A nanobody against a universal stress protein from Archaeoglobus fulgidus

The starting design is a nanobody that lies across an exposed strand of its target, a universal stress protein from Archaeoglobus fulgidus, and reaches the helices on either side. The structures and binding outcomes described here are all predictions, with no experimental affinity data behind them.

Target sequence: MVIMAAVDGSEKAERVVNFAIKEAKLRGEKLVLLHCLEPVQGPKIVEEDIKDYKIQSGKEMLSRLCSKAMEEGVECEYILVEKTGNPGKCIIEVADEIKPKIIVIGVRKRSPTGKLLFGSTAQHVILHSEQPVVCVK

Starting nanobody: QVQLQESGGGLVQPGGSLRLSCIASGRTYLIQVMGWFRQVPGKERTFVSGISWLDGSTYYVNSVKGRFTISRDRAKNTVYLQMNSLKPEDTAVYYCAAGLLFSQYSYWGQGTQVTVSS

Residues are numbered sequentially along each chain, not by an antibody scheme. The binder's CDR3 loop makes most of the contacts. Its Leu100 rests against the target's Ile79, Val94, Glu97 and Ile98, and its Leu101 against Val32, Glu77 and Ile79. The binder's Phe102 and Ser103 hydrogen-bond to the target's Glu77, with Ser103 also reaching Lys30, while its Tyr107 bonds to Glu97. From CDR1, Gln32 touches the target's Ile79. From CDR2, Leu54 meets the target's Leu80 and Asp55 forms a salt bridge with Lys59.

Every swap is made in the binder and compared with the template, meaning the best design so far.

Round 1. Ser57Ala removes a hydroxyl from a CDR2 residue that has no lasting contact with the target. Predicted binding is essentially unchanged. Alanine makes no steady contact either, which suggests the hydroxyl contributes little. The starting design remains the template.

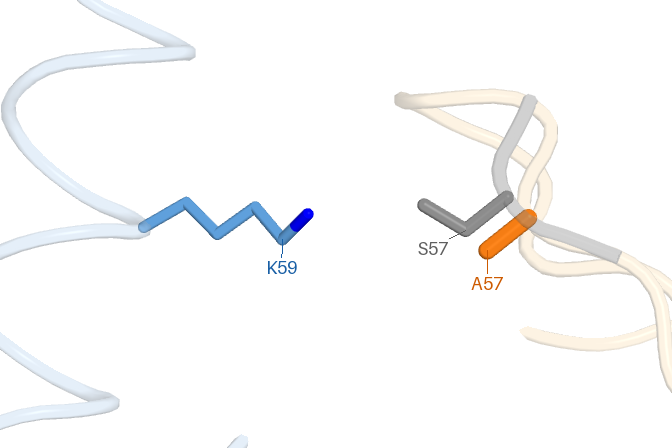
Ser57Ala near the target's Lys59, with the old side chain in gray, the new one in orange and target residues in blue. These views use one predicted model apiece and draw its polar contacts as dashes; the text goes by what most predictions agree on, which may be fewer bonds.

Round 2. Phe102Tyr adds a hydroxyl to a CDR3 residue that holds the target's Glu77 through its own backbone. The calculation has no real preference, so the template stays. Tyrosine keeps the backbone hydrogen bond, and elsewhere the binder's Leu54 and Arg74 pick up the target's Ile55 and Asp52 to no net benefit. The added hydroxyl appears to find no partner.

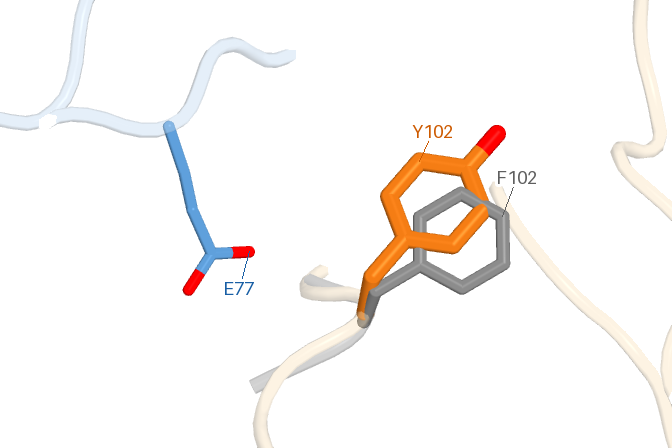
Phe102Tyr beside the target's Glu77.

Round 3. Phe102Pro changes the same residue, with its backbone bond to the target's Glu77, to one whose side chain closes onto the backbone. This is predicted to boost binding and becomes the template. Proline rests against Glu77 without the hydrogen bond. Elsewhere, the binder's Arg27 gains salt bridges to the target's Asp96 and Glu97, and the backbone of its Gln1 bonds to Glu97. The binder's Leu100 lets go of Ile79 and Val94, and its Tyr107 no longer lies against Glu97. Proline may stiffen CDR3 in a shape that lets the nanobody settle closer to the acidic helix.

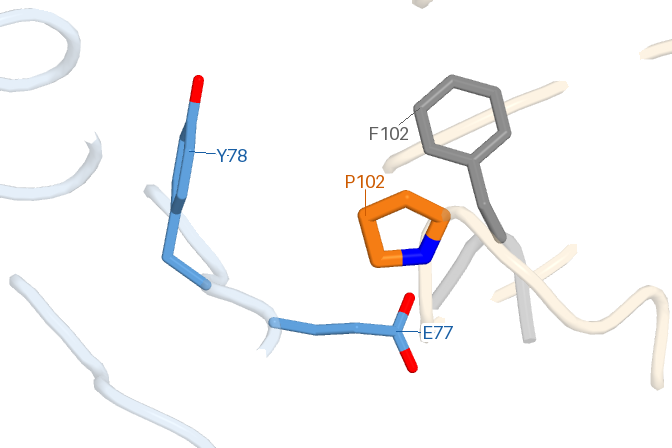
Phe102Pro with the target's Glu77 and Tyr78.

Round 4. Ser103Gly strips the side chain from a residue that bonds to the target's Glu77 through both hydroxyl and backbone. The swap is disfavored by the calculation and is dropped. Glycine has no steady contact, and the pose shifts. The binder's Leu100 gains Ile79 and Ile98, its Arg27 trades the salt bridge with Asp96 for one with Glu93, and its Gln1 loses Glu97. Serine probably anchors this end of the loop, whereas glycine leaves it untethered and more flexible.

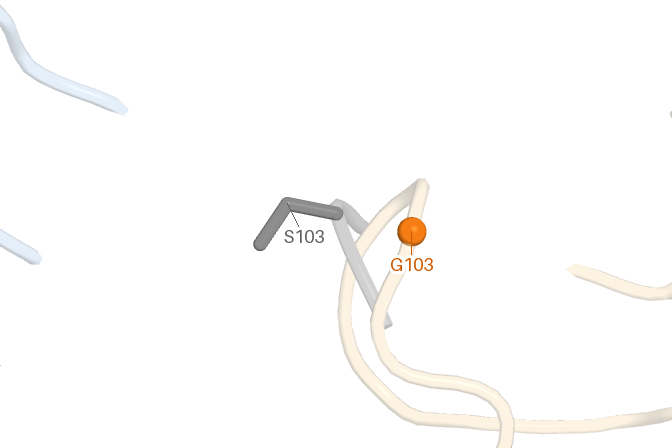
Ser103Gly, with the old binder laid onto the new pose and no target residue near enough to be drawn.

Round 5. Leu30Tyr enlarges a CDR1 side chain that sits against the target's Val81. It is predicted to diminish binding, and leucine stays. The tyrosine lies on the target's Glu93 and Glu97, the binder's Tyr29 takes over Val81, and its Arg27 stops resting on Glu93. A likely reading is that the ring is too large for leucine's nonpolar spot and intrudes on the acidic surface that Arg27 uses.

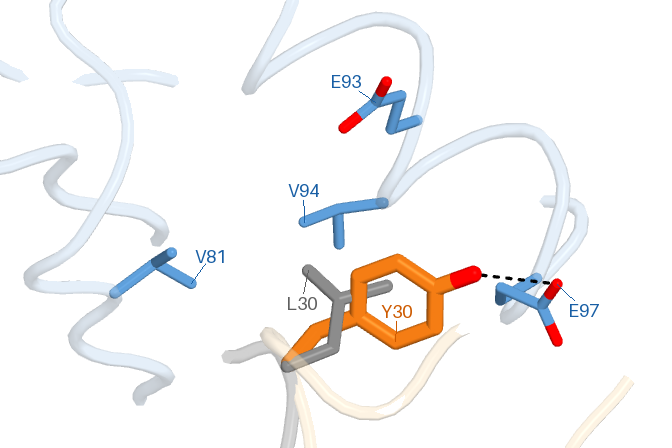
Leu30Tyr among the target's Val81, Glu93, Val94 and Glu97.

Round 6. Tyr29Phe takes the hydroxyl off a CDR1 ring that contacts the target's Lys83 and Glu93 and hydrogen-bonds to the latter. Predicted binding stays about level, and the swap is not kept. Phenylalanine loses the bond but touches Val81 as well as Lys83 and Glu93. The binder's Arg27, Leu30 and Leu54 lose their links to Asp96, Val81 and Glu82, respectively. The ring's extra nonpolar contact may offset these losses, and the hydrogen bond seems dispensable.

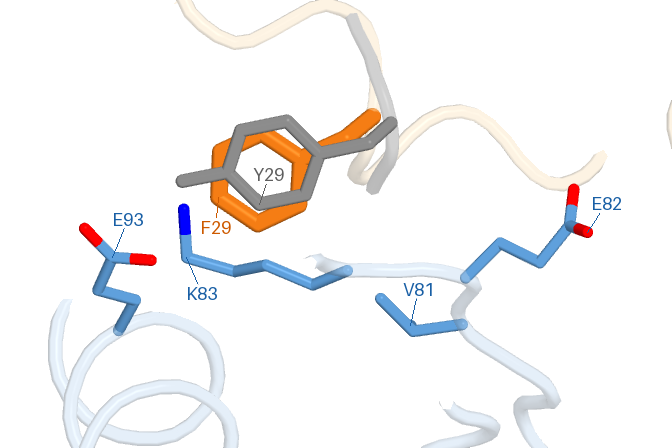
Tyr29Phe with the target's Val81, Glu82, Lys83 and Glu93.

Round 7. Tyr29His puts a smaller, more polar ring in place of that same tyrosine, which leans on the target's Lys83 and Glu93 and bonds to Glu93. The calculation favors it, and His29 joins Pro102 in the template. Histidine keeps the hydrogen bond but gives up the packing. A compact polar ring may suit this charged surface, though the contacts alone do not explain the gain.

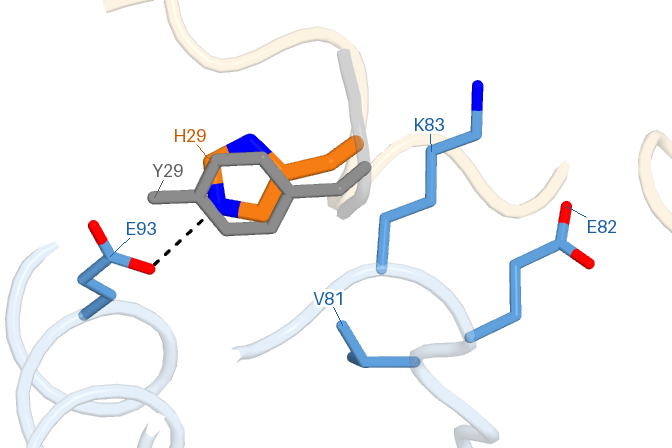
Tyr29His with the target's Val81, Glu82, Lys83 and Glu93.

Round 8. Leu100Met + Ser103Arg alters CDR3, where leucine now touches the target's Glu97 and serine bonds to Lys30 and Glu77. Together they are predicted to diminish binding, so neither is kept. Methionine still meets Glu97, but arginine finds no steady partner, even with Glu77 nearby. The binder's Leu30 also loses Val94, and its Leu101 loses Glu77. Losing serine's bonds is a plausible cause, as in round 4, but the methionine may share the blame.

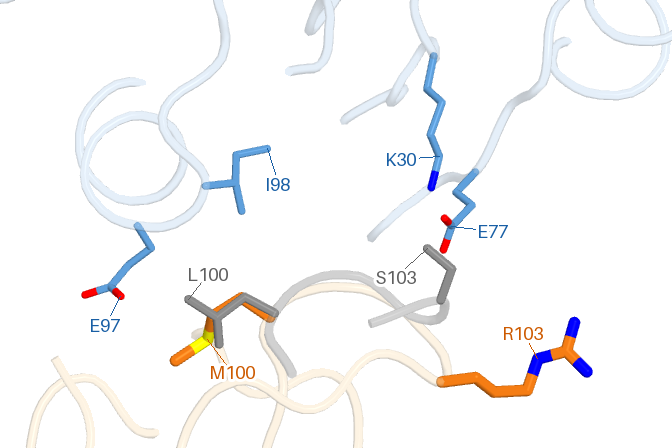
Leu100Met + Ser103Arg with the target's Lys30, Glu77, Glu97 and Ile98.

Round 9. Leu54Phe + Asp55Asn changes CDR2, where leucine lies against the target's Leu80 and Glu82 and aspartate pairs with Lys59. The calculation strongly disfavors the pair, leaving the template as it is. Phenylalanine keeps only Leu80, and the neutral asparagine merely grazes Lys59. The broken salt bridge could be costly, as could a poorly fitting ring, and this round cannot separate them.

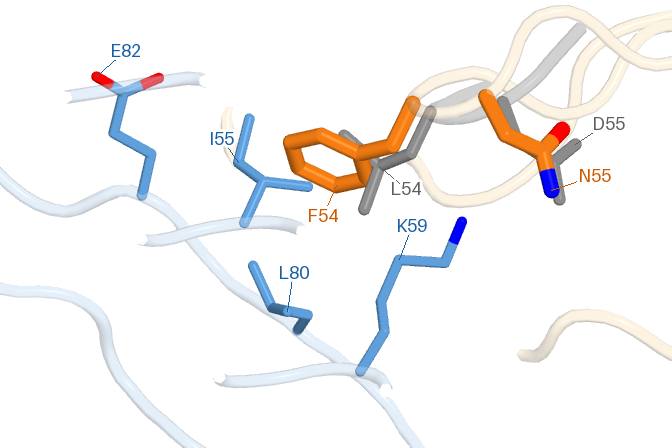
Leu54Phe + Asp55Asn with the target's Ile55, Lys59, Leu80 and Glu82.

Round 10. Gln32Lys places a positive charge where the binder's glutamine rests on the target's Ile79 and hydrogen-bonds to the backbone of Leu80. This is predicted to diminish binding sharply and is discarded. The model gives no reliable placement for the variant, so new contacts cannot be read. A neutral amide is well suited to the exposed backbone of a strand, whereas lysine would probably have to bury its charge beside nonpolar residues.

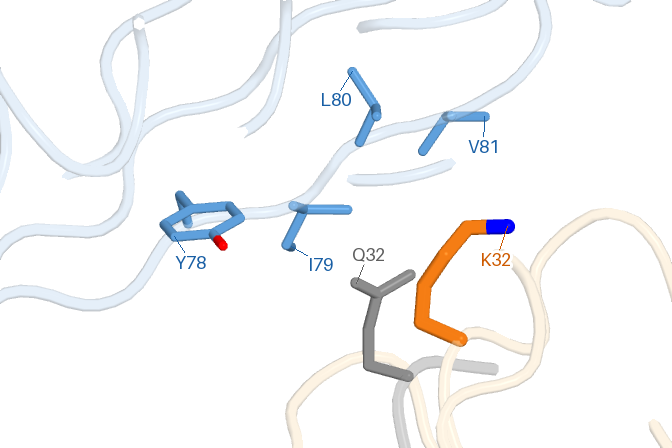
Gln32Lys beside the target's Tyr78, Ile79, Leu80 and Val81.

Round 11. Arg27Ser + Leu54Gly shortens residues in CDR1 and CDR2. The arginine lies along the target's Glu93 and Glu97 and forms salt bridges with Asp96 and Glu97, while the leucine covers Leu80 and Glu82. The combination is heavily disfavored by the calculation and is not carried forward. Serine makes no lasting contact, glycine only brushes Glu82, and the binder's Leu30 loses Val94. Charge pairing and nonpolar packing disappear together, and either loss could account for the drop.

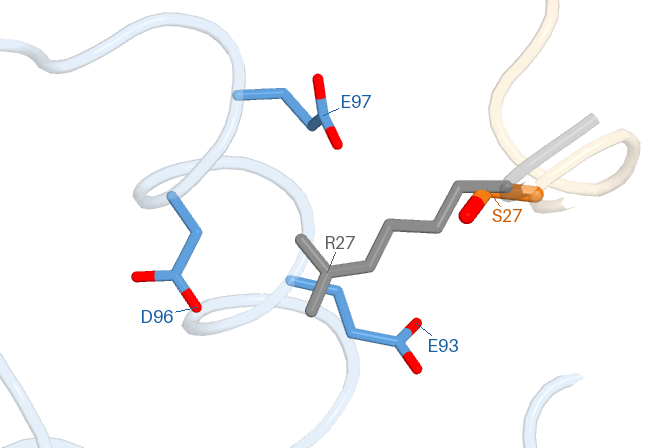
Arg27Ser with the target's Glu93, Asp96 and Glu97.

Round 12. Gly99Ala + Leu100Ile changes a CDR3 glycine with no steady target contact and its neighbor, which touches the target's Glu97. The pair is predicted to boost binding, and both swaps enter the template. Alanine makes no steady contact either, but isoleucine reaches Ile98 as well as Glu97, while the binder's Leu101 gives up Ile79. Isoleucine's branching may fit the helix better, and alanine may restrain the loop. Neither is tested alone, so the credit belongs to the pair.

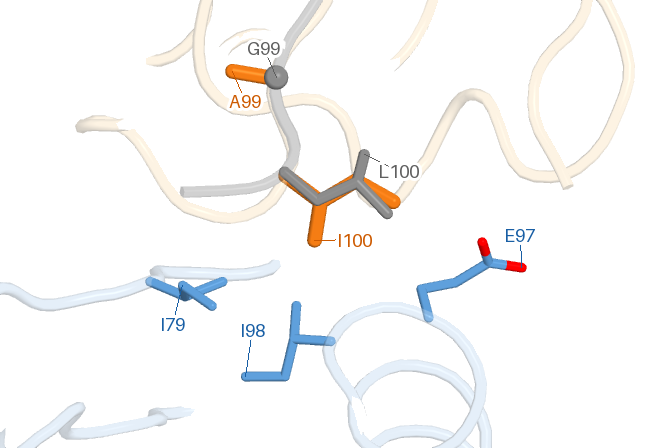
Gly99Ala + Leu100Ile with the target's Ile79, Glu97 and Ile98.

Round 13. Leu101Trp puts the largest side chain where the binder's leucine nestles against the target's Val32 and Glu77. The calculation disfavors this by a wide margin, and leucine stays. Tryptophan spreads over the target's Val2, Lys30, Val32 and Ile98, but its neighbors suffer: Ile100 loses Ile98, Pro102 loses Glu77 and Ser103 loses Lys30. The ring seems to win its contacts by pushing the rest of CDR3 out of place.

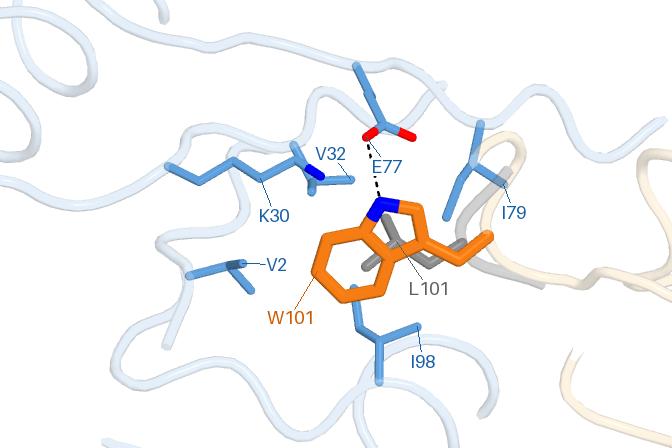
Leu101Trp among the target's Val2, Lys30, Val32, Glu77, Ile79 and Ile98.

Round 14. Leu101Ser makes the same residue, still set against the target's Val32 and Glu77, small and polar. It is predicted to diminish binding greatly, and the template holds. Serine hydrogen-bonds to Glu77 but leaves Val32 uncovered, and the binder's Ile100 again loses Ile98. An exposed hydrogen bond is probably poor compensation for the lost hydrophobic packing.

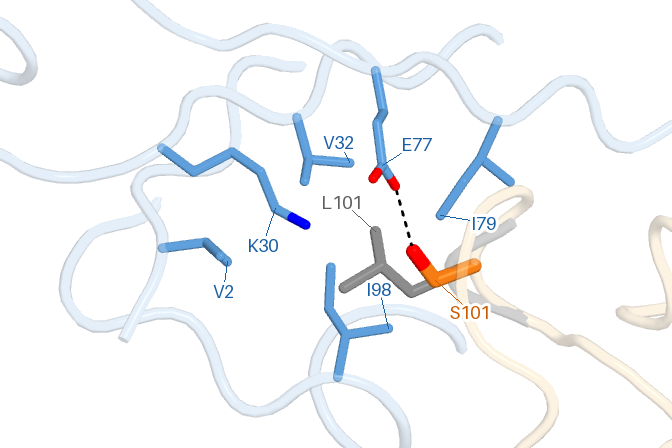
Leu101Ser among the target's Val2, Lys30, Val32, Glu77, Ile79 and Ile98.

Round 15. Asp55Glu + Ser103Ile lengthens the acid paired with the target's Lys59 and replaces the serine bonded to Lys30 and Glu77. The pair is strongly disfavored by the calculation and is set aside. Glutamate keeps the salt bridge and also lies against Lys59, whereas isoleucine hardly reaches Glu77. Serine's missing bonds are the likelier cause, in line with rounds 4 and 8, although a cost from the longer acid cannot be excluded.

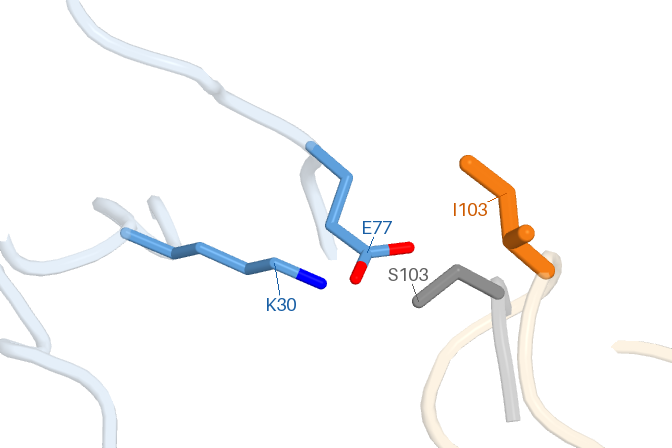
Ser103Ile with the target's Lys30 and Glu77.

Round 16. Leu101Phe offers a medium-sized aromatic ring in place of the leucine on the target's Val32 and Glu77. This is predicted to diminish binding steeply and is not adopted. Phenylalanine touches Val2, Val32 and Ile98 but not Glu77. The binder's Arg27 gains packing on Asp96, while its Ile100 loses Ile98, as it does with tryptophan and serine. The site appears to need leucine's size and shape, with hydrophobicity alone being insufficient.

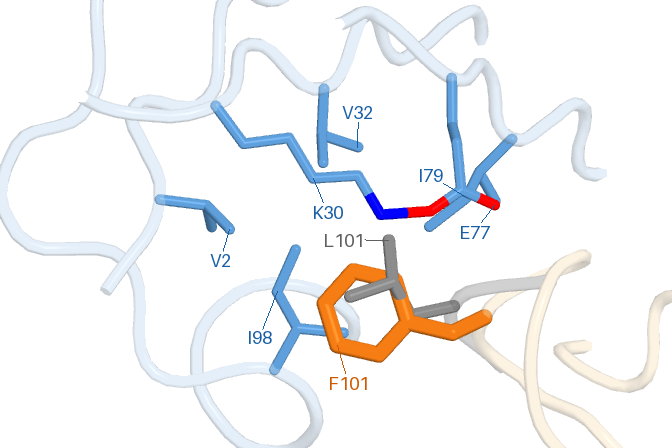
Leu101Phe among the target's Val2, Lys30, Val32, Glu77, Ile79 and Ile98.

The best design is the template from round 12, carrying Tyr29His + Gly99Ala + Leu100Ile + Phe102Pro. It is predicted to bind far better than the starting nanobody, and its interface is modelled with confidence.

Final nanobody: QVQLQESGGGLVQPGGSLRLSCIASGRTHLIQVMGWFRQVPGKERTFVSGISWLDGSTYYVNSVKGRFTISRDRAKNTVYLQMNSLKPEDTAVYYCAAAILPSQYSYWGQGTQVTVSS

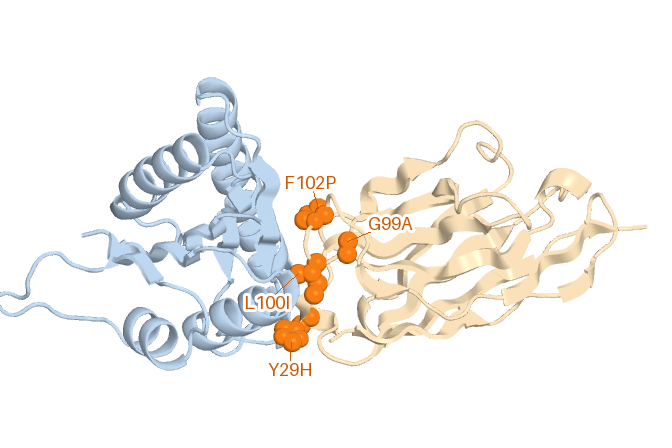
The final complex, with the target in pale blue, the binder in pale orange and the side chains that differ from the start as orange spheres.

Against this target, the predictions favor closely fitted aliphatic side chains bordered by specific polar contacts. The clearest single-swap evidence supports the binder's Leu101 on the target's Val32 and Glu77, its neutral Gln32 at Ile79 and the Leu80 backbone, its small Ser103 bonded to Lys30 and Glu77, and its Leu30 against Val81 and Val94. They also favor proline at binder position 102, histidine at 29 facing the target's Glu93, and Ala99 together with an Ile100 that reaches the target's Ile98.

Around that core, they favor keeping the binder's positive Arg27 at the target's Asp96 and Glu97, an acid at 55 opposite Lys59, and Leu54 on Leu80, though these positions are tested only in pairs. The changes to avoid are aromatic rings or serine at binder position 101, tyrosine at 30, lysine at 32, and replacements that forfeit the hydrogen bonds of Ser103.